# Side-chain substitutions in a minibinder against a Paraflavitalea response regulator

The target was a response regulator from Paraflavitalea, possibly a single domain of the full protein.

Target sequence: MQKLILLVDDDQDEFLILNEAVEMAGLPCYCLWANGADRAERLLQHILPDLILIDYNMPVTNGMACLRNIRKMYNLRQVPIVMYSNHINDTTREQARNEGAVCMQKTASIEQLVKHLSILAGEGKAISNFA

Starting minibinder, 70 residues: SEYEFLKEKIAELMEEMKKKGKGADHLKIIRRLLKALAIWSKAGDEEDRELLKEIMMQMMKQLKKRLERQ

Structure prediction before any mutation:
Amino acid sequence: MQKLILLVDDDQDEFLILNEAVEMAGLPCYCLWANGADRAERLLQHILPDLILIDYNMPVTNGMACLRNIRKMYNLRQVPIVMYSNHINDTTREQARNEGAVCMQKTASIEQLVKHLSILAGEGKAISNFA
Amino acid sequence: SEYEFLKEKIAELMEEMKKKGKGADHLKIIRRLLKALAIWSKAGDEEDRELLKEIMMQMMKQLKKRLERQ
């Protein structure tokens, strides 16, 4: 069945890249974009996605703060969250893990993005394999 | 009204799904659209209403593309 992916990123180009990858691969996913953490948090009061991707480097409210805020929302506790960033290190991974999320490195390659998304969208336990 | 406009757009997509025999493939996204419309109609905050409308438009645009790709 079709899955709903929410991308939280202040860069619209990242949304266009994600959506193109989903369409090229024929993945059973619909992509939504929230421009920044504040809009994402407002949207999540009303919409329940199947997967949330959060960019780490966002102005005003960064991705880690966004992750912590979302995890306070009871109805979202079971929704997989992936920190989707260009800069992933041991500190970032530990912080995400403490909030029940995993990290995924952004890539310039559409092919690699499709590979990662296929794993996340196609398998119920795929999120744990990235931990 | 804006509600009737959004409802009509969703209905048009549902009709196109039926004509192309793709109803089962996209039923979940239609249910999400209808739920979003219901929430939008009851939202008191204009910022929330605008955000929900944007999200509905994003979902409808993607569904339209998928239906055109026979």

The site on the target spanned strand residues Leu4 and Cys29 to Trp33, a helical surface bearing Arg39, Arg42, Leu43 and His46, and neighbouring loops. Gln2, Glu23 and Asp50 lay along its borders. The binder approached with its second and third helices and the loop between them.

All structures and effects described here were computed by comparing predicted interfaces, and none was measured. Each design carried one substitution and was compared with the reference, the best design up to that point.

## The loop beside target His46

The first design had valine in place of Ala43, a binder loop residue with no consistent target contact. Predicted affinity was higher, and this design became the reference. Val43 just reached target His46, binder Lys28 came to rest against target Gln2, and the salt bridge to target Glu23 passed from binder Lys65 to Arg66. The larger side chain may have settled the loop, although its faint contact explained little by itself.

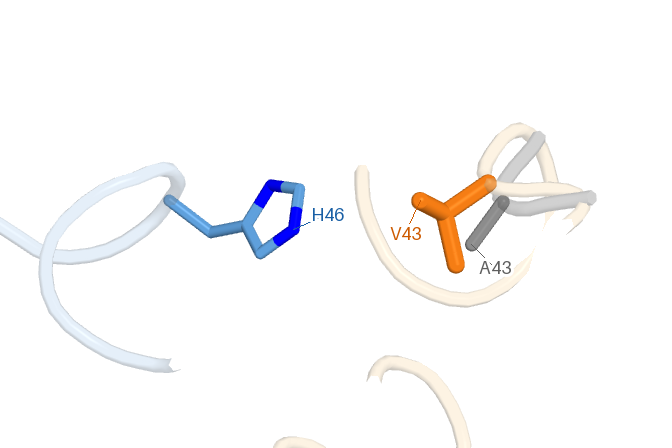
Valine in place of binder Ala43 near target His46, with the old side chain gray, the new one orange and target residues blue. Dashes in these pictures mark polar contacts in a single prediction; the text counts only contacts that most of the models share.

## The third helix, from target Glu23 to Leu43

Methionine was put in place of binder Arg66, which formed a salt bridge with target Glu23, hydrogen-bonded to the Cys29 backbone and lay against Tyr30. Predicted affinity fell sharply. Met66 kept only the Tyr30 contact, and binder Lys28 lost its packing against target Gln2. Binder Lys65 took over the salt bridge, but this apparently could not replace an arginine that combined charge, hydrogen bonding and packing.

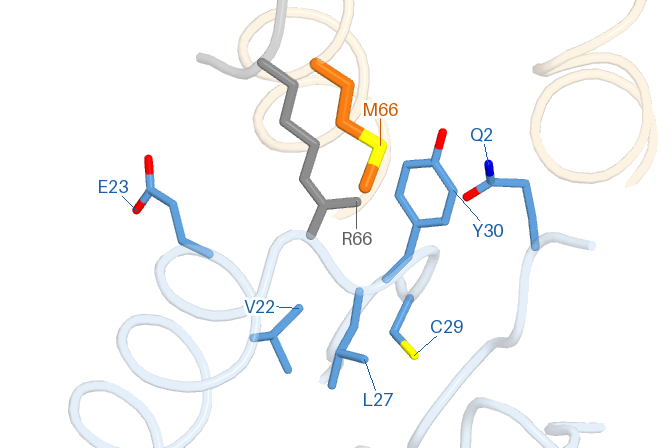
Methionine in place of binder Arg66, with target Glu23, Cys29 and Tyr30 among the residues shown.

The next design had lysine in place of binder Ile55, which sat against target Leu32 and Leu43. Its predicted affinity was much lower. The binder could not be placed reliably on the target, so no new contacts could be assigned. A charged amine between two leucines would probably lose water without gaining a partner.

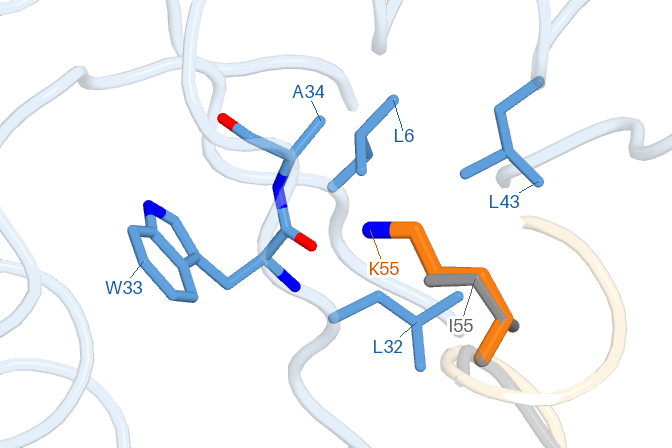
Lysine in place of binder Ile55, overlaid on the earlier design's pose near target Leu32 and Leu43.

Valine in place of binder Arg66 again altered the residue linking target Glu23, Cys29 and Tyr30. The result was lower predicted affinity. Val66 only grazed Tyr30, while binder Gln62 gained a hydrogen bond to target Asn19, and binder Lys65 and Arg69 made new contacts with Glu23. These adjustments seemingly did not make up for arginine's reach and polar tip.

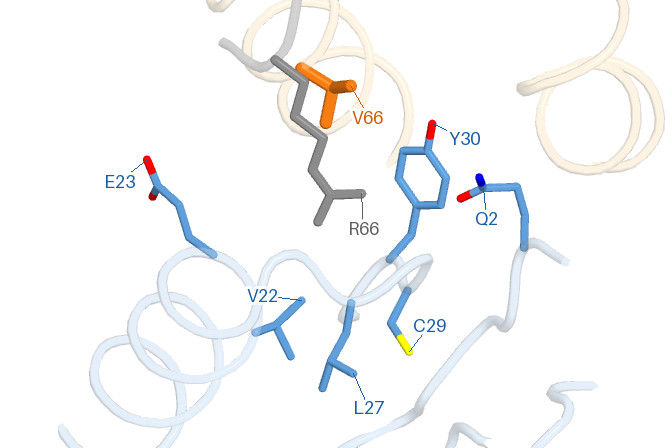
Valine in place of binder Arg66, shown with target Glu23, Cys29, Tyr30 and their neighbours.

Another design carried asparagine in place of binder Glu54, a salt-bridge partner of target Arg39. Predicted affinity was essentially unchanged, and the reference was kept. Asn54 lost the bridge and made only a marginal contact with target Trp33. The ion pair probably contributed little, as is common when water competes for both charges.

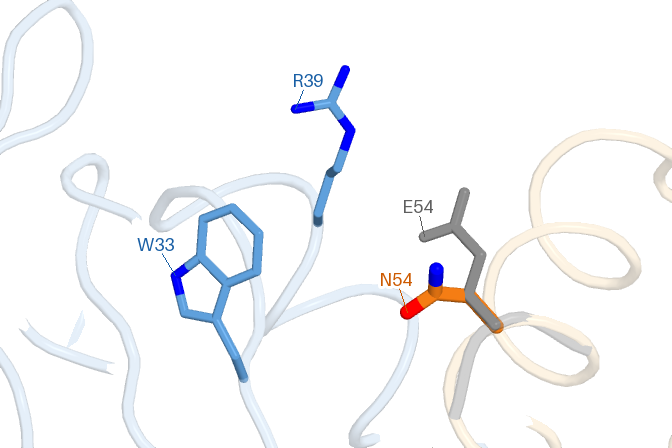
Asparagine in place of binder Glu54, beside target Trp33 and Arg39.

Alanine was tested in place of binder Arg69, which bound both the carboxylate and the backbone of target Glu23. There was no clear change in predicted affinity. Ala69 made no lasting contact, and binder Lys65 replaced Arg66 in pairing with Glu23. With other basic residues nearby, this arginine at the end of the helix appeared dispensable.

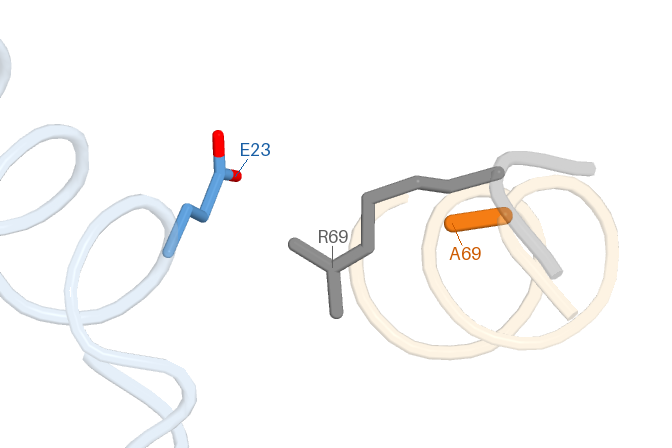
Alanine in place of binder Arg69, near target Glu23.

Arginine was then introduced in place of binder Leu63, which touched target Tyr30 only lightly. Predicted affinity dropped steeply, and no dependable binding arrangement emerged. So small a contact did not account for the loss. Leu63 may have supported the binder's own helical packing, or its surroundings may have been too nonpolar for a charge.

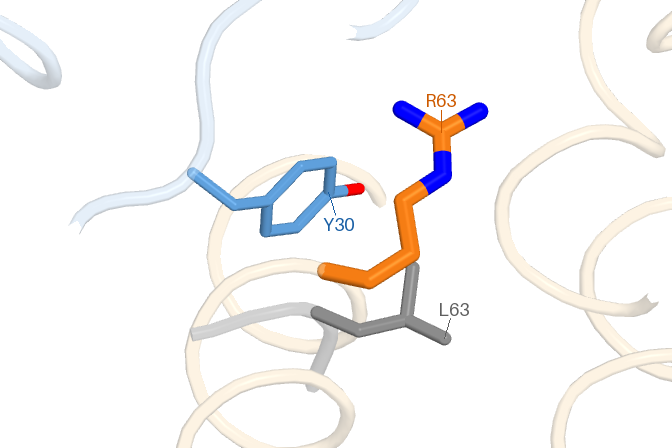
Arginine in place of binder Leu63, beside target Tyr30.

With isoleucine in place of binder Arg66, the position facing target Glu23, Cys29 and Tyr30 received another nonpolar side chain. This lowered predicted affinity. Ile66 lay against Tyr30, as did binder His26, and binder Lys65 paired with Glu23. All three replacements lacked arginine's polar bonds, the likely common cause, but the contacts did not show why methionine fared worst.

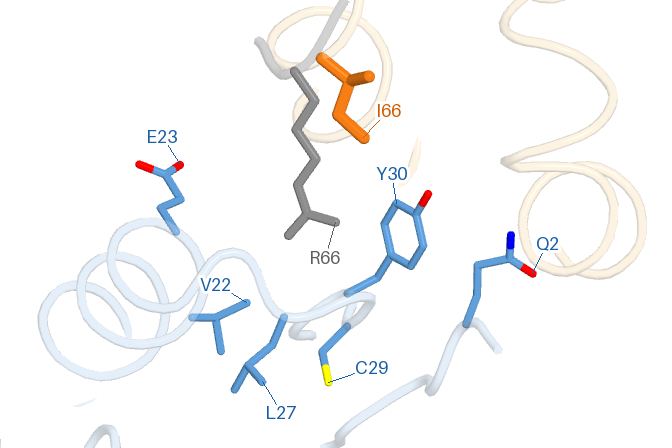
Isoleucine in place of binder Arg66, with target residues including Glu23, Cys29 and Tyr30.

## The helical surface around target Arg42 and His46

One design had threonine in place of binder Leu51, which rested against target Arg39 and Arg42. Predicted affinity was far lower. Thr51 hydrogen-bonded to Arg39 and touched target Leu43 but no longer reached Arg42. Several other binder residues gained packing contacts, while Arg66 lost its bridge to target Glu23. Leucine's fit against the arginines' nonpolar stems was probably worth more than the new hydrogen bond, and threonine also suits a helix less well.

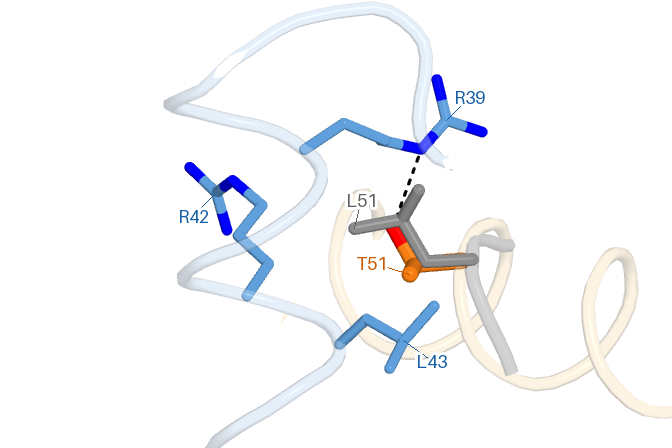
Threonine in place of binder Leu51, facing target Arg39, Arg42 and Leu43.

Histidine was placed at the adjacent position, in place of binder Leu52, which lay against target His46. A large decrease in predicted affinity followed. His52 still touched His46, but binder Asp48 lost both its hydrogen bond and its packing there. Farther away, binder Lys28 loosened from target Gln2 and Lys65 engaged target Glu23. The rigid, polar ring may have disturbed the fit that let Asp48 hold His46.

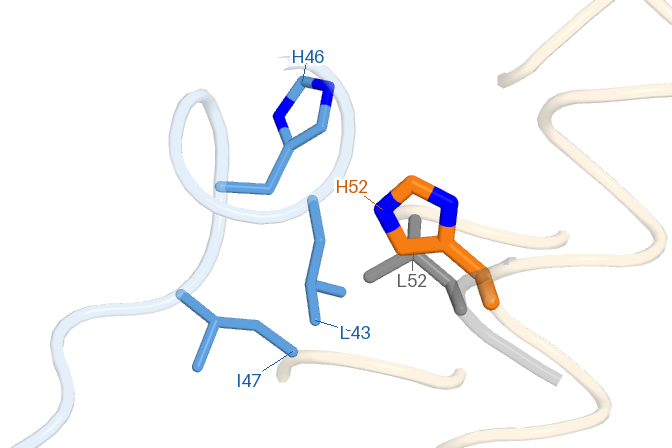
Histidine in place of binder Leu52, near target Leu43, His46 and Ile47.

## The margin at target Gln2 and Tyr30

On the second helix, tyrosine was tried in place of binder His26, which hydrogen-bonded to target Tyr30. The design had lower predicted affinity. Tyr26 leaned on target Gln2 instead, and binder Asp25 and Lys28 lost their hydrogen bonds to that residue. Despite some new contacts, including binder Ile29 with Gln2, the larger ring appeared to have broken up a useful polar network.

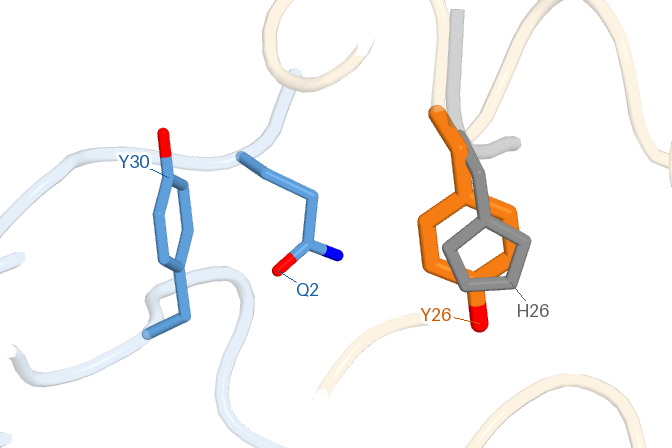
Tyrosine in place of binder His26, with target Gln2 and Tyr30.

## Packing against the target's helix and strands

A further design had tryptophan in place of Leu51, the binder residue lying across target Arg39 and Arg42. Predicted affinity declined greatly, and the position of the binder became uncertain. The indole ring was probably too bulky. Together with the threonine result, this suggested a need for a nonpolar side chain of about leucine's size.

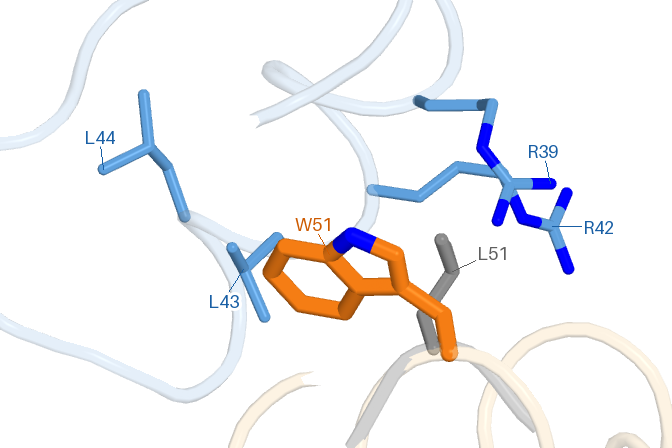
Tryptophan in place of binder Leu51, overlaid on the earlier design's pose near target Arg39, Arg42 and Leu43.

Tryptophan was also examined in place of binder Ile29, which contacted target Tyr30. Predicted affinity decreased. Trp29 kept that contact and extended to target Leu4 and Leu32, while binder Gln58 and Lys65 gained contacts of their own. These additions did not explain the decrease, although accommodating the ring may have strained the fit.

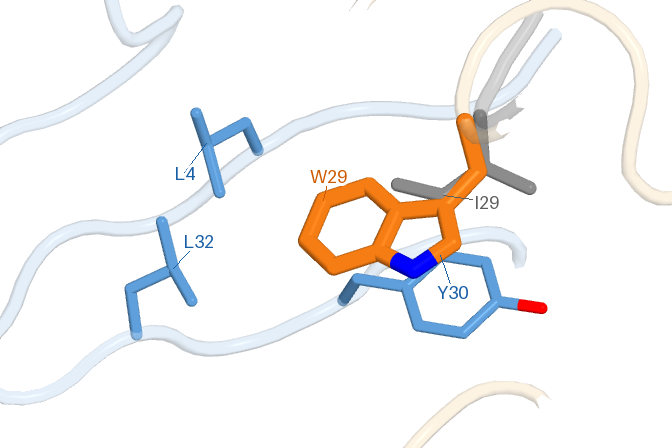
Tryptophan in place of binder Ile29, against target Leu4, Tyr30 and Leu32.

## Charged residues around the interface

Phenylalanine was put in place of binder Asp48, which paired with target Arg42 and both hydrogen-bonded to and lay against target His46. Predicted affinity was much lower, with no trustworthy model of the complex. A phenyl ring could supply neither the charge nor the hydrogen bond, and its bulk may also have crowded the target helix.

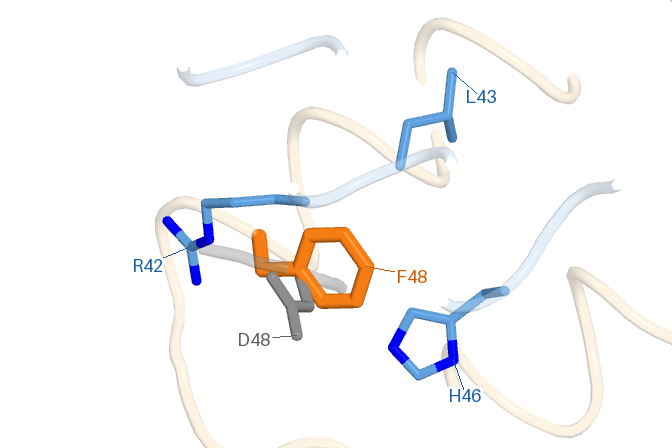
Phenylalanine in place of binder Asp48, near target Arg42, Leu43 and His46.

Another design had glutamine in place of binder Asp25, whose backbone hydrogen-bonded to target Gln2. Predicted affinity stayed about level, and the substitution was not retained. Gln25 made the same bond, while binder Lys65 replaced Arg66 in the bridge to target Glu23. A contact through the main chain would be expected to depend little on the side chain.

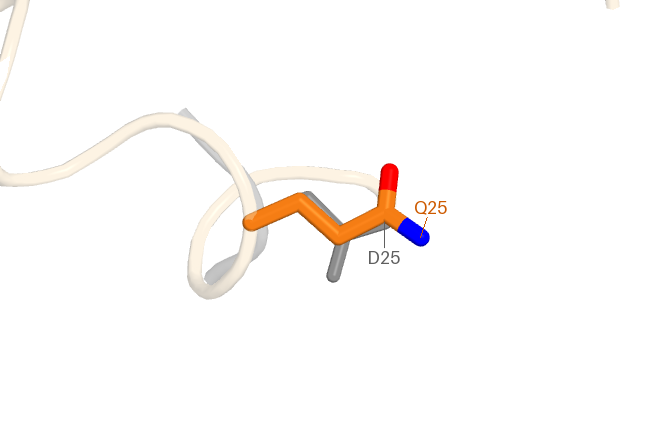
Glutamine in place of binder Asp25, with no target residue close enough to be drawn.

Lysine in place of binder Arg69 kept a positive charge at the position that bound the side chain and backbone of target Glu23. Predicted affinity remained similar, so the reference stood. Lys69 only brushed Glu23, and binder Lys65 again took the salt bridge from Arg66. As with alanine, the neighbouring residues seemed able to satisfy Glu23.

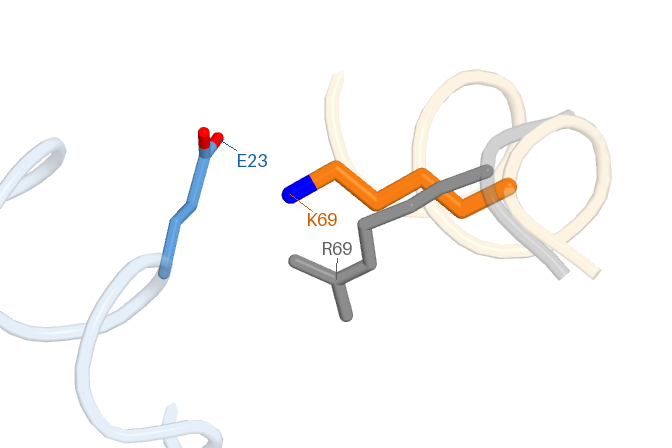
Lysine in place of binder Arg69, beside target Glu23.

## The patch formed by target Leu32 and Leu43

Alanine was tested in place of binder Ile55, the residue contacting target Leu32 and Leu43. Predicted affinity was higher, and this design became the reference. Ala55 still touched both leucines, and binder Gln58 and Met59 gained contacts with target Leu32 and Leu4, respectively. The smaller, helix-favouring residue may have let the third helix sit closer while, unlike lysine, keeping the patch nonpolar.

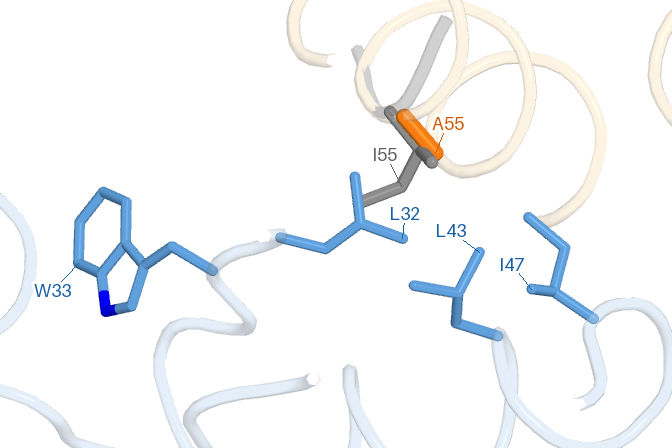
Alanine in place of binder Ile55, with target Leu32, Trp33, Leu43 and Ile47.

## The resulting interface

The best design carried valine in place of Ala43 and alanine in place of Ile55. Its interface was modelled with confidence, and its predicted affinity was far higher than that of the starting design.

Final sequence: SEYEFLKEKIAELMEEMKKKGKGADHLKIIRRLLKALAIWSKVGDEEDRELLKEAMMQMMKQLKKRLERQ

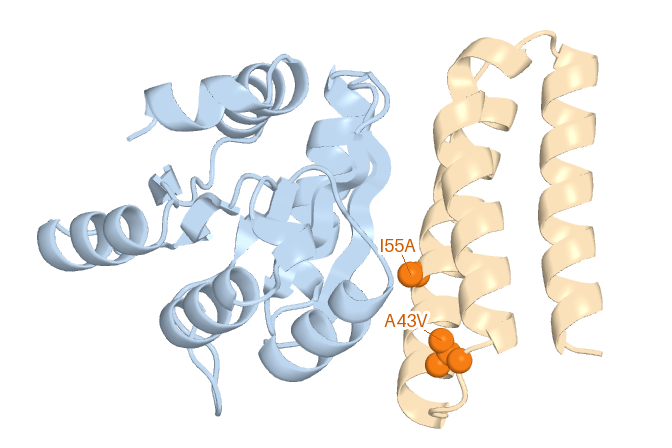
The final complex, with the target pale blue, the binder pale orange and the side chains that differ from the start as orange spheres.

The predictions favoured a closely fitted nonpolar centre on the binder's third helix: a small residue at 55 against target Leu32 and Leu43, leucine at 51 across Arg39 and Arg42, leucine at 52 against His46 and Ile47, and leucine at 63 beside Tyr30. Valine was preferred to alanine at binder position 43.

Around this centre, the favoured polar residues were binder Asp48 for target Arg42 and His46, binder Arg66 for Glu23, Cys29 and Tyr30, and binder His26 for Tyr30. Binder Lys28 and Arg32 paired with target Asp50, but their importance was not tested. Binder positions 25, 54 and 69 tolerated the substitutions tried, so a modelled salt bridge did not always mark an important residue.

The predictions argued against positive charge at binder positions 55 and 63, polar residues at 51 and 52, large aromatic rings at 26, 29, 48 and 51, and nonpolar replacements for Arg66. Overall, they favoured side chains sized to the available space over those that simply reached more of the target.